# Reading an Antibody Interface: An Fv Against a UPF0033 Protein

The target, a UPF0033 domain-containing protein from Desulfuromonadia: MSSSQCKTIDLRGQICPSTLLTALREVNSLKMELKTGDCSLLFLSDNRNSVTHISDAVGSMGYQVTVVKEEDYYRIVVCRQG

The starting antibody Fv: VH: QVQLQESGPGLVKPSETLSLTCTVSGFSDSNYLLHWVRQAPGKGLEWLGVIFTSEPPFYNTPFTSRLTISVDTSKNQFSLKLSSVTAADTAVYYCARLGSGQDNHWGQGTLVTVSS VL: EIVLTQSPDFQSVTPKEKVTITCRASQSVRDFLHWYQQKPDQSPKLLIKHASTLESGIPSRFSGSGSGTDFTLTINSLEAEDAATYYCQQDFSLSATFGQGTKLEIK

Predicted structure:
């Protein structure tokens, strides 16, 4: 199955540790789908510390994490390891 | 100055594979999303898929069996391959960066005609 | 999947009149809804980003409103050069879904 599915979690306006805890919960709830590549997660954040902490923590769990800088926020894309 | 340029053959025979390249220059960002969009003559915009500097790509559902989008980050080149084409795949093909206003850039588009 | 439905598909309008085009999303896209103008043989051009923010260089007669699922593009006092096809587009997800388009002609 191609990776045509995406779940978006909007974290804008939130700060750590709430953003990190939410991100970890979502990653764990979709663990099987993420590892098989059936799904990807998109987090939207306007807090740089949250971006760093989520990227580090989720990356340490073995997922591919890519941060795309937009004008006023960041997209944090979580995919299976490629 | 950011530029996106589509290139590839303008004519493709039915049942063959359509292959296009998008060459990107002038971006200072190391990570960005690159989209492919097409438009059949007289029709609306149809999103095909997206890729970032890392895999995997994300495809529009009707194209998941025929479409391959890839990137060569060393050359800043993105590729689109669409297999088993028919006349319905005749369109102008665009590569585009569809971020917020400062990041919104479209190529000029390239017409691909599927004909015997 | 997020589907965007525009209304109307086509409109013929007298110059100087007000034009309203709507876009409805099948699920909330918050304010991640953008409007494009496309003239024949040209690439689409961004008019309005994030529902209501006018892109630099776009005339002030263009405005946008809405959030969530219902969005509106308004052209006050239509000019002849505004004859074009208009598209809404969302990027709340990684997909860049477009509405089917609204073709605007001048009477």
């Amino acid at each position: 199955m191609s990776s045509s599915q995406c779940k978006t979690i909007d974290l804008r306006g939130q700060i750590c540790p709430s953003t990190l805890l939410t991100a970890l919960r979502e990653v764990n709830s979709l663990k099987m789908e993420l590892k098989t590549g059936d799904c990807s997660l998109l987090f939207l954040s306007d807090n740089r510390n949250s971006v760093t902490h989520i990227s580090d923590a989720v990356g340490s769990m073995g997922y591919q994490v890519t941060v795309v800088k937009e004008e006023d926020y960041y997209r944090i894309v979580v995919c299976r390891q490629g | 100055q950011v530029q996106l340029q589509e290139s590839g053959p303008g004519l493709v025979k039915p049942s063959e594979t359509l292959s296009l390249t998008c060459t990107v220059s002038g971006f200072s960002d190391s990570n960005y999303l690159l989209h492919w969009v097409r438009q059949a003559p007289g029709k609306g915009l149809e999103w095909l898929g997206v890729i970032f500097t890392s895999e995997p790509p994300f495809y529009n559902t009707p194209f998941t069996s025929r479409l391959t989008i890839s990137v060569d980050t060393s050359k800043n080149q993105f590729s689109l391959k669409l297999s088993s084409v028919t006349a319905a795949d005749t369109a102008v093909y665009y590569c585009a960066r569809l971020g917020s206003g400062q990041d919104n850039h479209w190529g000029q588009g390239t017409l691909v005609t599927v004909s015997s | 999947e997020i589907v965007l439905t525009q209304s109307p598909d086509f409109q013929s309008v007298t110059p100087k009149e007000k034009v309203t085009i709507t876009c409805r999303a099948s699920q909330s896209v918050r304010d991640f809804l953008h409007w494009y103008q496309q003239k024949p043989d040209q690439s689409p051009k961004l008019l309005i980003k994030h529902a209501s923010t006018l892109e630099s260089g776009i005339p002030s007669r263009f405005s946008g409103s809405g959030s969530g699922t219902d969005f509106t593009l308004t052209i006050n006092s239509l000019e002849a050069e505004d004859a074009a096809t208009y598209y809404c587009q969302q990027d709340f997800s990684l997909s860049a879904t477009f509405g089917q388009g609204t073709k605007l002609e001048i009477k």

Binder residues carry the prefix VH or VL, and unprefixed residues belong to the target. Numbering runs sequentially along each chain and follows no antibody scheme.

The site covers several strands and nearby loops. It offers hydrophobic side chains (L42, L44, V68, V77), polar ones (T8, T66) and charges of both signs (D10, R12, E70, E71, R75). All structures and outcomes here are computed, not measured.

## 1. VH F52L

In CDR-H2, VH F52 rests against T66 and V77. The swap greatly improves predicted binding and becomes the current lead. Leucine keeps both contacts and adds V68. Nearby, VH E55 and VH P57 gain hydrogen bonds to T66 and S3, while VH P56 leaves C79. A smaller hydrophobe may let the loop settle better.

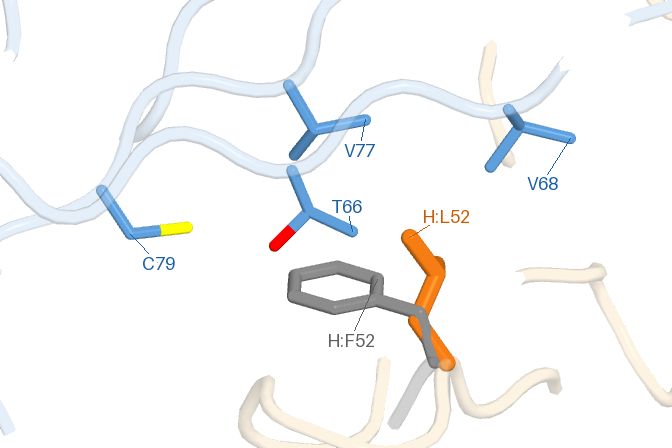
VH F52L beside T66, V68, V77 and C79, with the old side chain gray, the new one orange and target residues blue. The close-ups each come from a single predicted structure, whose polar contacts are dashed; the description keeps to bonds found in a majority of the models.

## 2. VH G101K

VH G101, in CDR-H3, only grazes E71. Carrying lysine, the Fv is predicted to bind far more weakly than the current lead. The pose shifts, lysine finds no stable partner, and VH P57 loses its bond to S3. The cost may come from this rearrangement more than from lysine itself.

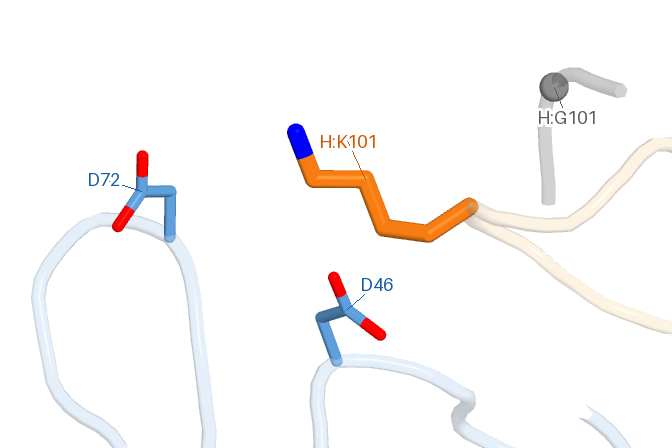
VH G101K near D46 and D72, with the earlier binder overlaid on the variant's pose.

## 3. VL D91G

In CDR-L3, VL D91 holds R75 through a salt bridge and a backbone hydrogen bond. In the prediction, this mutant looks like a large step backward. It cannot be placed reliably on the target, which suggests that the charge pair anchors the complex.

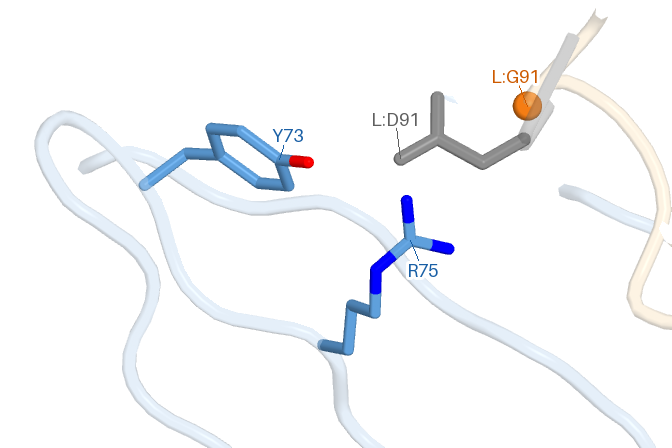
VL D91G overlaid on the earlier pose, beside Y73 and R75.

## 4. VH S100D

VH S100, in CDR-H3, brushes E71. The variant's predicted affinity sinks far below the current lead's. No dependable pose emerges, but a carboxylate beside E71 would plausibly be repelled.

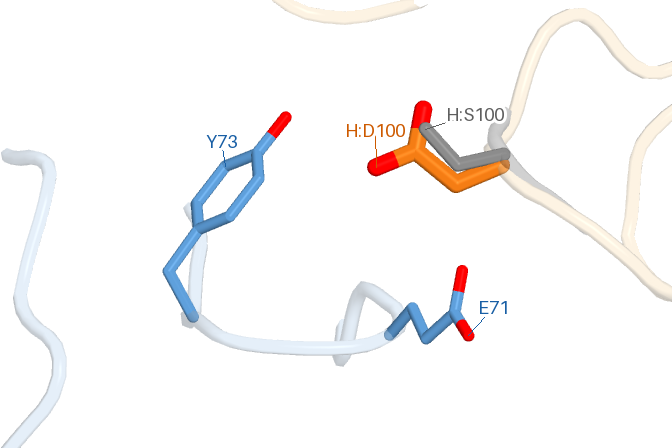
VH S100D overlaid on the earlier pose, beside E71 and Y73.

## 5. VL L94V

VL L94, in CDR-L3, nestles against Q5, L42 and V77, with a backbone hydrogen bond to Q5. The swap leaves the modelled hold looser. The Fv docks differently, with valine against P17, S18 and L21. Valine may be too short to fill the original patch.

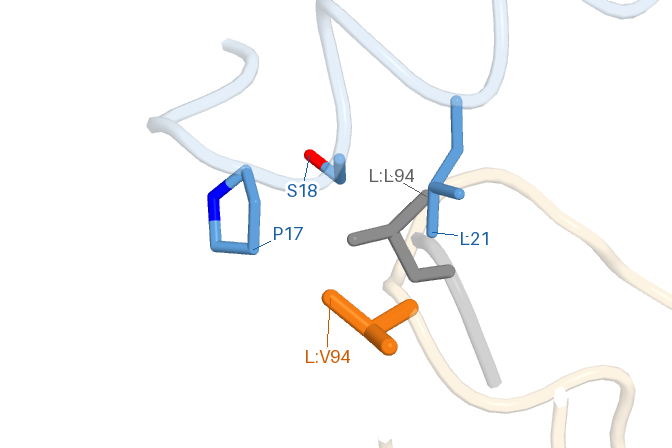
VL L94V near P17, S18 and L21, with the earlier binder overlaid on the variant's pose.

## 6. VL R30G

In CDR-L1, VL R30 forms a salt bridge with D10. The swap does essentially nothing to predicted binding, so the current lead stays. Glycine makes no lasting contact, implying that this bridge contributes little.

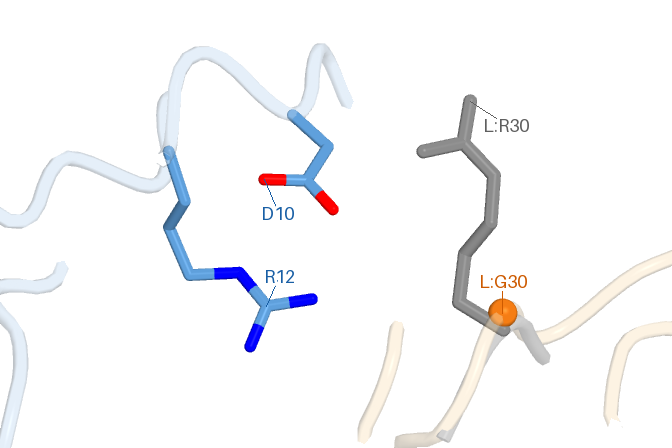
VL R30G beside D10 and R12.

## 7. VH P57T

VH P57, in CDR-H2, lies against M1 and S2 and pairs backbone to backbone with S3. Carrying threonine, the Fv is predicted to bind more strongly, and it becomes the current lead. Threonine keeps the S3 bond and adds one to the M1 backbone, which may explain the gain. VH P56 also regains C79, while VH E55 loses its bond to T66.

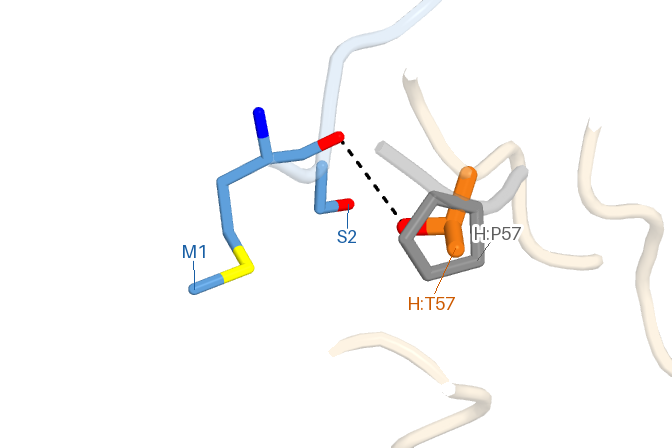
VH P57T beside M1 and S2.

## 8. VL R30T

In the current lead, VL R30 both touches D10 and pairs with its charge. The threonine mutant looks like a wash in the prediction and is set aside. It only skims D10 and R12, again suggesting a dispensable bridge.

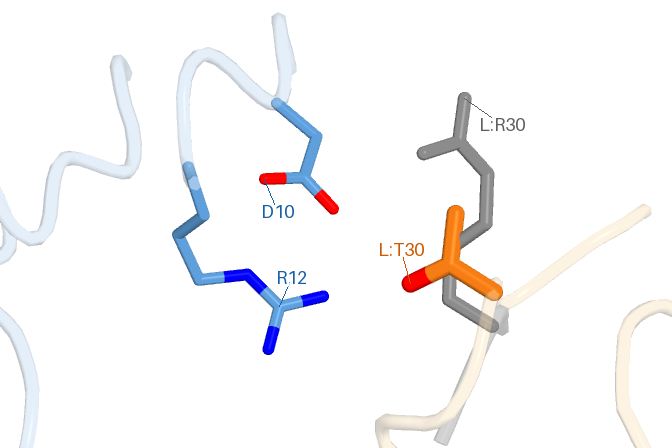
VL R30T beside D10 and R12.

## 9. VH L52R

VH L52 sits against T66, V68 and V77. With arginine, computed affinity falls far below the current lead's. No trustworthy pose is found. A long, charged side chain probably suits this largely nonpolar patch poorly.

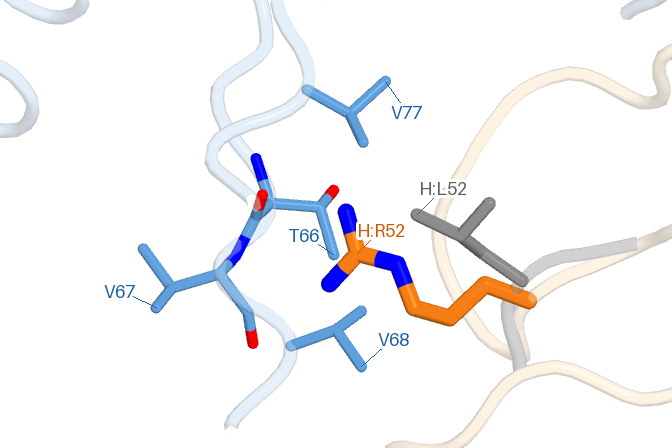
VH L52R overlaid on the earlier pose, beside T66, V67, V68 and V77.

## 10. VH E55G

VH E55, in CDR-H2, now has no consistent target contact. The swap leaves the predicted hold tighter and joins the current lead. Glycine has no steady partner either, but its neighbours gain contacts: VH S54 with T66, VH P56 with Q64, and VH F58 with Q5. Its backbone freedom may let the loop lie closer.

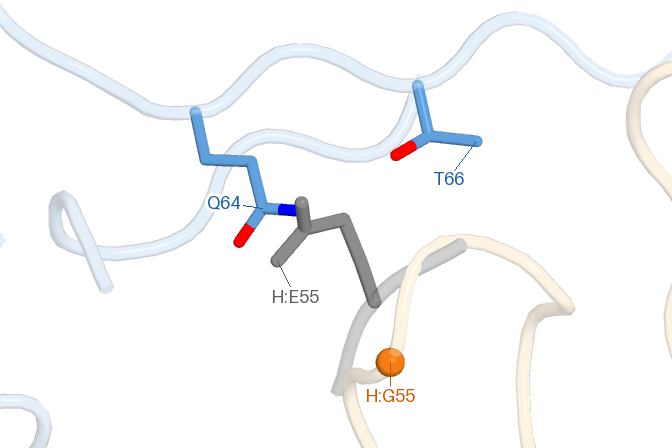
VH E55G near Q64 and T66.

## 11. VH G101K

This swap returns on a lead that has added VH P57T + VH E55G, with VH G101 still grazing E71. Predicted binding is essentially unchanged, and glycine stays. Lysine bonds to the K69 backbone and lies against E70 and E71. Those gains may be offset as VH S100 loses a hydrogen bond to E71 and VL D91 loses packing against R75. Comparison with round 2 shows that a swap's effect can depend on its background.

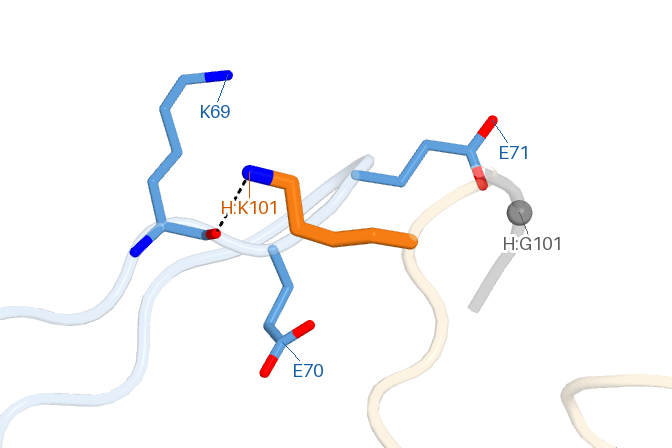
VH G101K beside K69, E70 and E71.

## 12. VL F32L

VL F32, in CDR-L1, contacts R12, L44 and Y73. Carrying leucine, the Fv is expected to bind about as well, and the current lead stands. Leucine keeps R12 and Y73 but loses L44, so the ring appears optional.

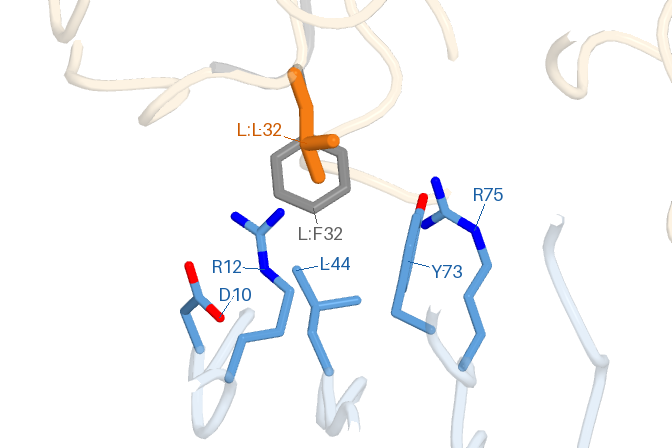
VL F32L among D10, R12, L44, Y73 and R75.

## 13. VH D103R

In CDR-H3, VH D103 sits near the similarly charged E70. The computed result looks like a draw, and the swap is not kept. Arginine touches E70 and bonds to the K69 backbone, but approaches that lysine's positive charge, perhaps trading one repulsion for another.

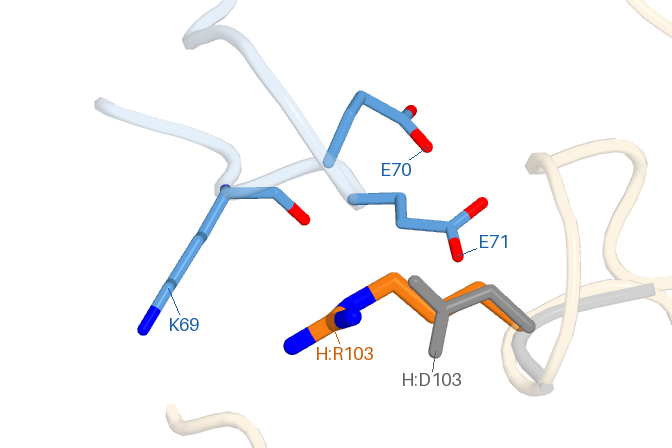
VH D103R beside K69, E70 and E71.

## 14. VH L52A

VH L52 now rests on T66 and V77. The alanine variant's predicted affinity drops below the current lead's. Alanine scarcely reaches T66. VH L33 gains V68, but VH N31 loses T66 and VH S100 loses its bond to E71. A methyl group likely underfills the space.

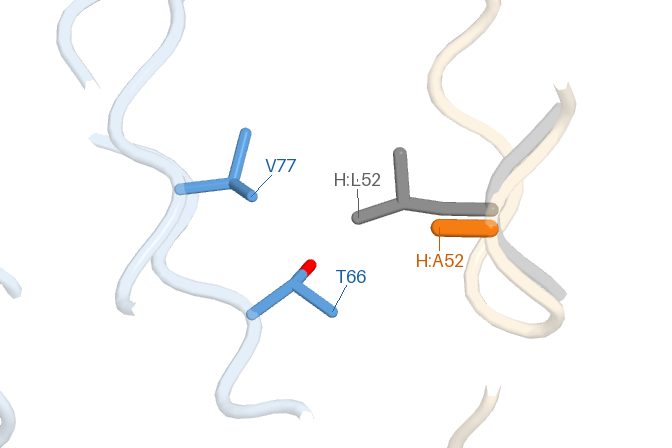
VH L52A beside T66 and V77.

## 15. VL F92N

VL F92, in CDR-L3, covers T8 and L44 and makes a backbone hydrogen bond to T8. Asparagine loosens the modelled hold. It only brushes T8 and L42, the hydrogen bond disappears, and VL D91 loses packing against R75. The large hydrophobe probably helps seat the loop.

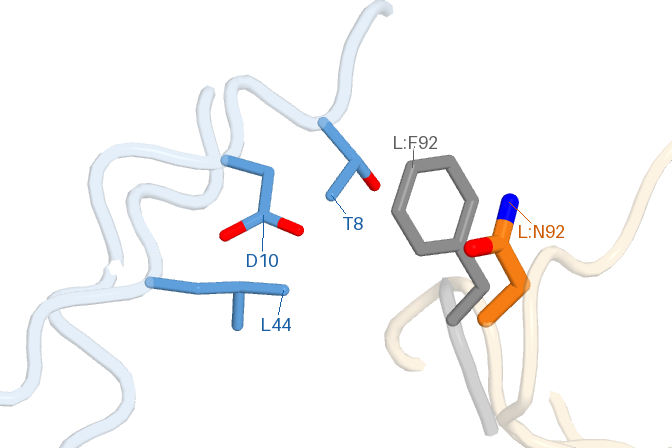
VL F92N beside T8, D10 and L44.

## 16. VL D31K

In CDR-L1, VL D31 forms a salt bridge with R12. Reversing the charge does essentially nothing to predicted binding, and aspartate stays. Lysine has no persistent contact and may simply turn toward solvent.

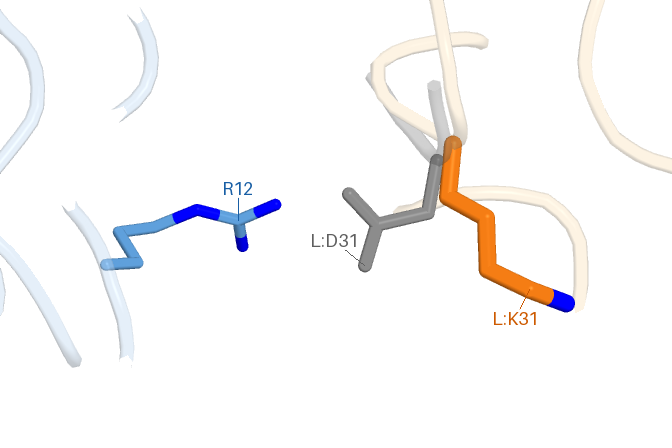
VL D31K beside R12.

## What this target wants

The best design is VH F52L + VH P57T + VH E55G. It ranks far above the start in the predictions, and its interface is modelled with confidence.

Its sequence: VH: QVQLQESGPGLVKPSETLSLTCTVSGFSDSNYLLHWVRQAPGKGLEWLGVILTSGPTFYNTPFTSRLTISVDTSKNQFSLKLSSVTAADTAVYYCARLGSGQDNHWGQGTLVTVSS VL: EIVLTQSPDFQSVTPKEKVTITCRASQSVRDFLHWYQQKPDQSPKLLIKHASTLESGIPSRFSGSGSGTDFTLTINSLEAEDAATYYCQQDFSLSATFGQGTKLEIK

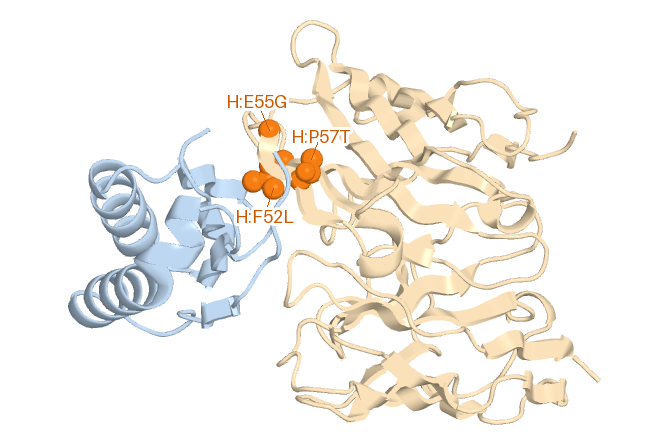
The whole final complex, with the target pale blue, the binder pale orange and side chains that differ from the start as orange spheres.

The predictions favor an interface carried by CDR-H2 and CDR-L3. In CDR-H2, they prefer a medium hydrophobe at VH 52 against T66 and V77, threonine at VH 57 beside the target's N-terminus, and glycine at VH 55. In CDR-L3, they favor aspartate at VL 91 for R75, a large hydrophobe at VL 92 over T8 and L44, and leucine's reach at VL 94 toward L42 and V77.

They disfavor arginine or alanine at VH 52, aspartate at VH 100 near E71, and smaller replacements at the CDR-L3 anchors. Lysine at VH 101 is neutral at best. VL 30, VL 31, VL 32 and VH 103 tolerate the single swaps tried, so a contact seen in a model is not necessarily one the design depends on.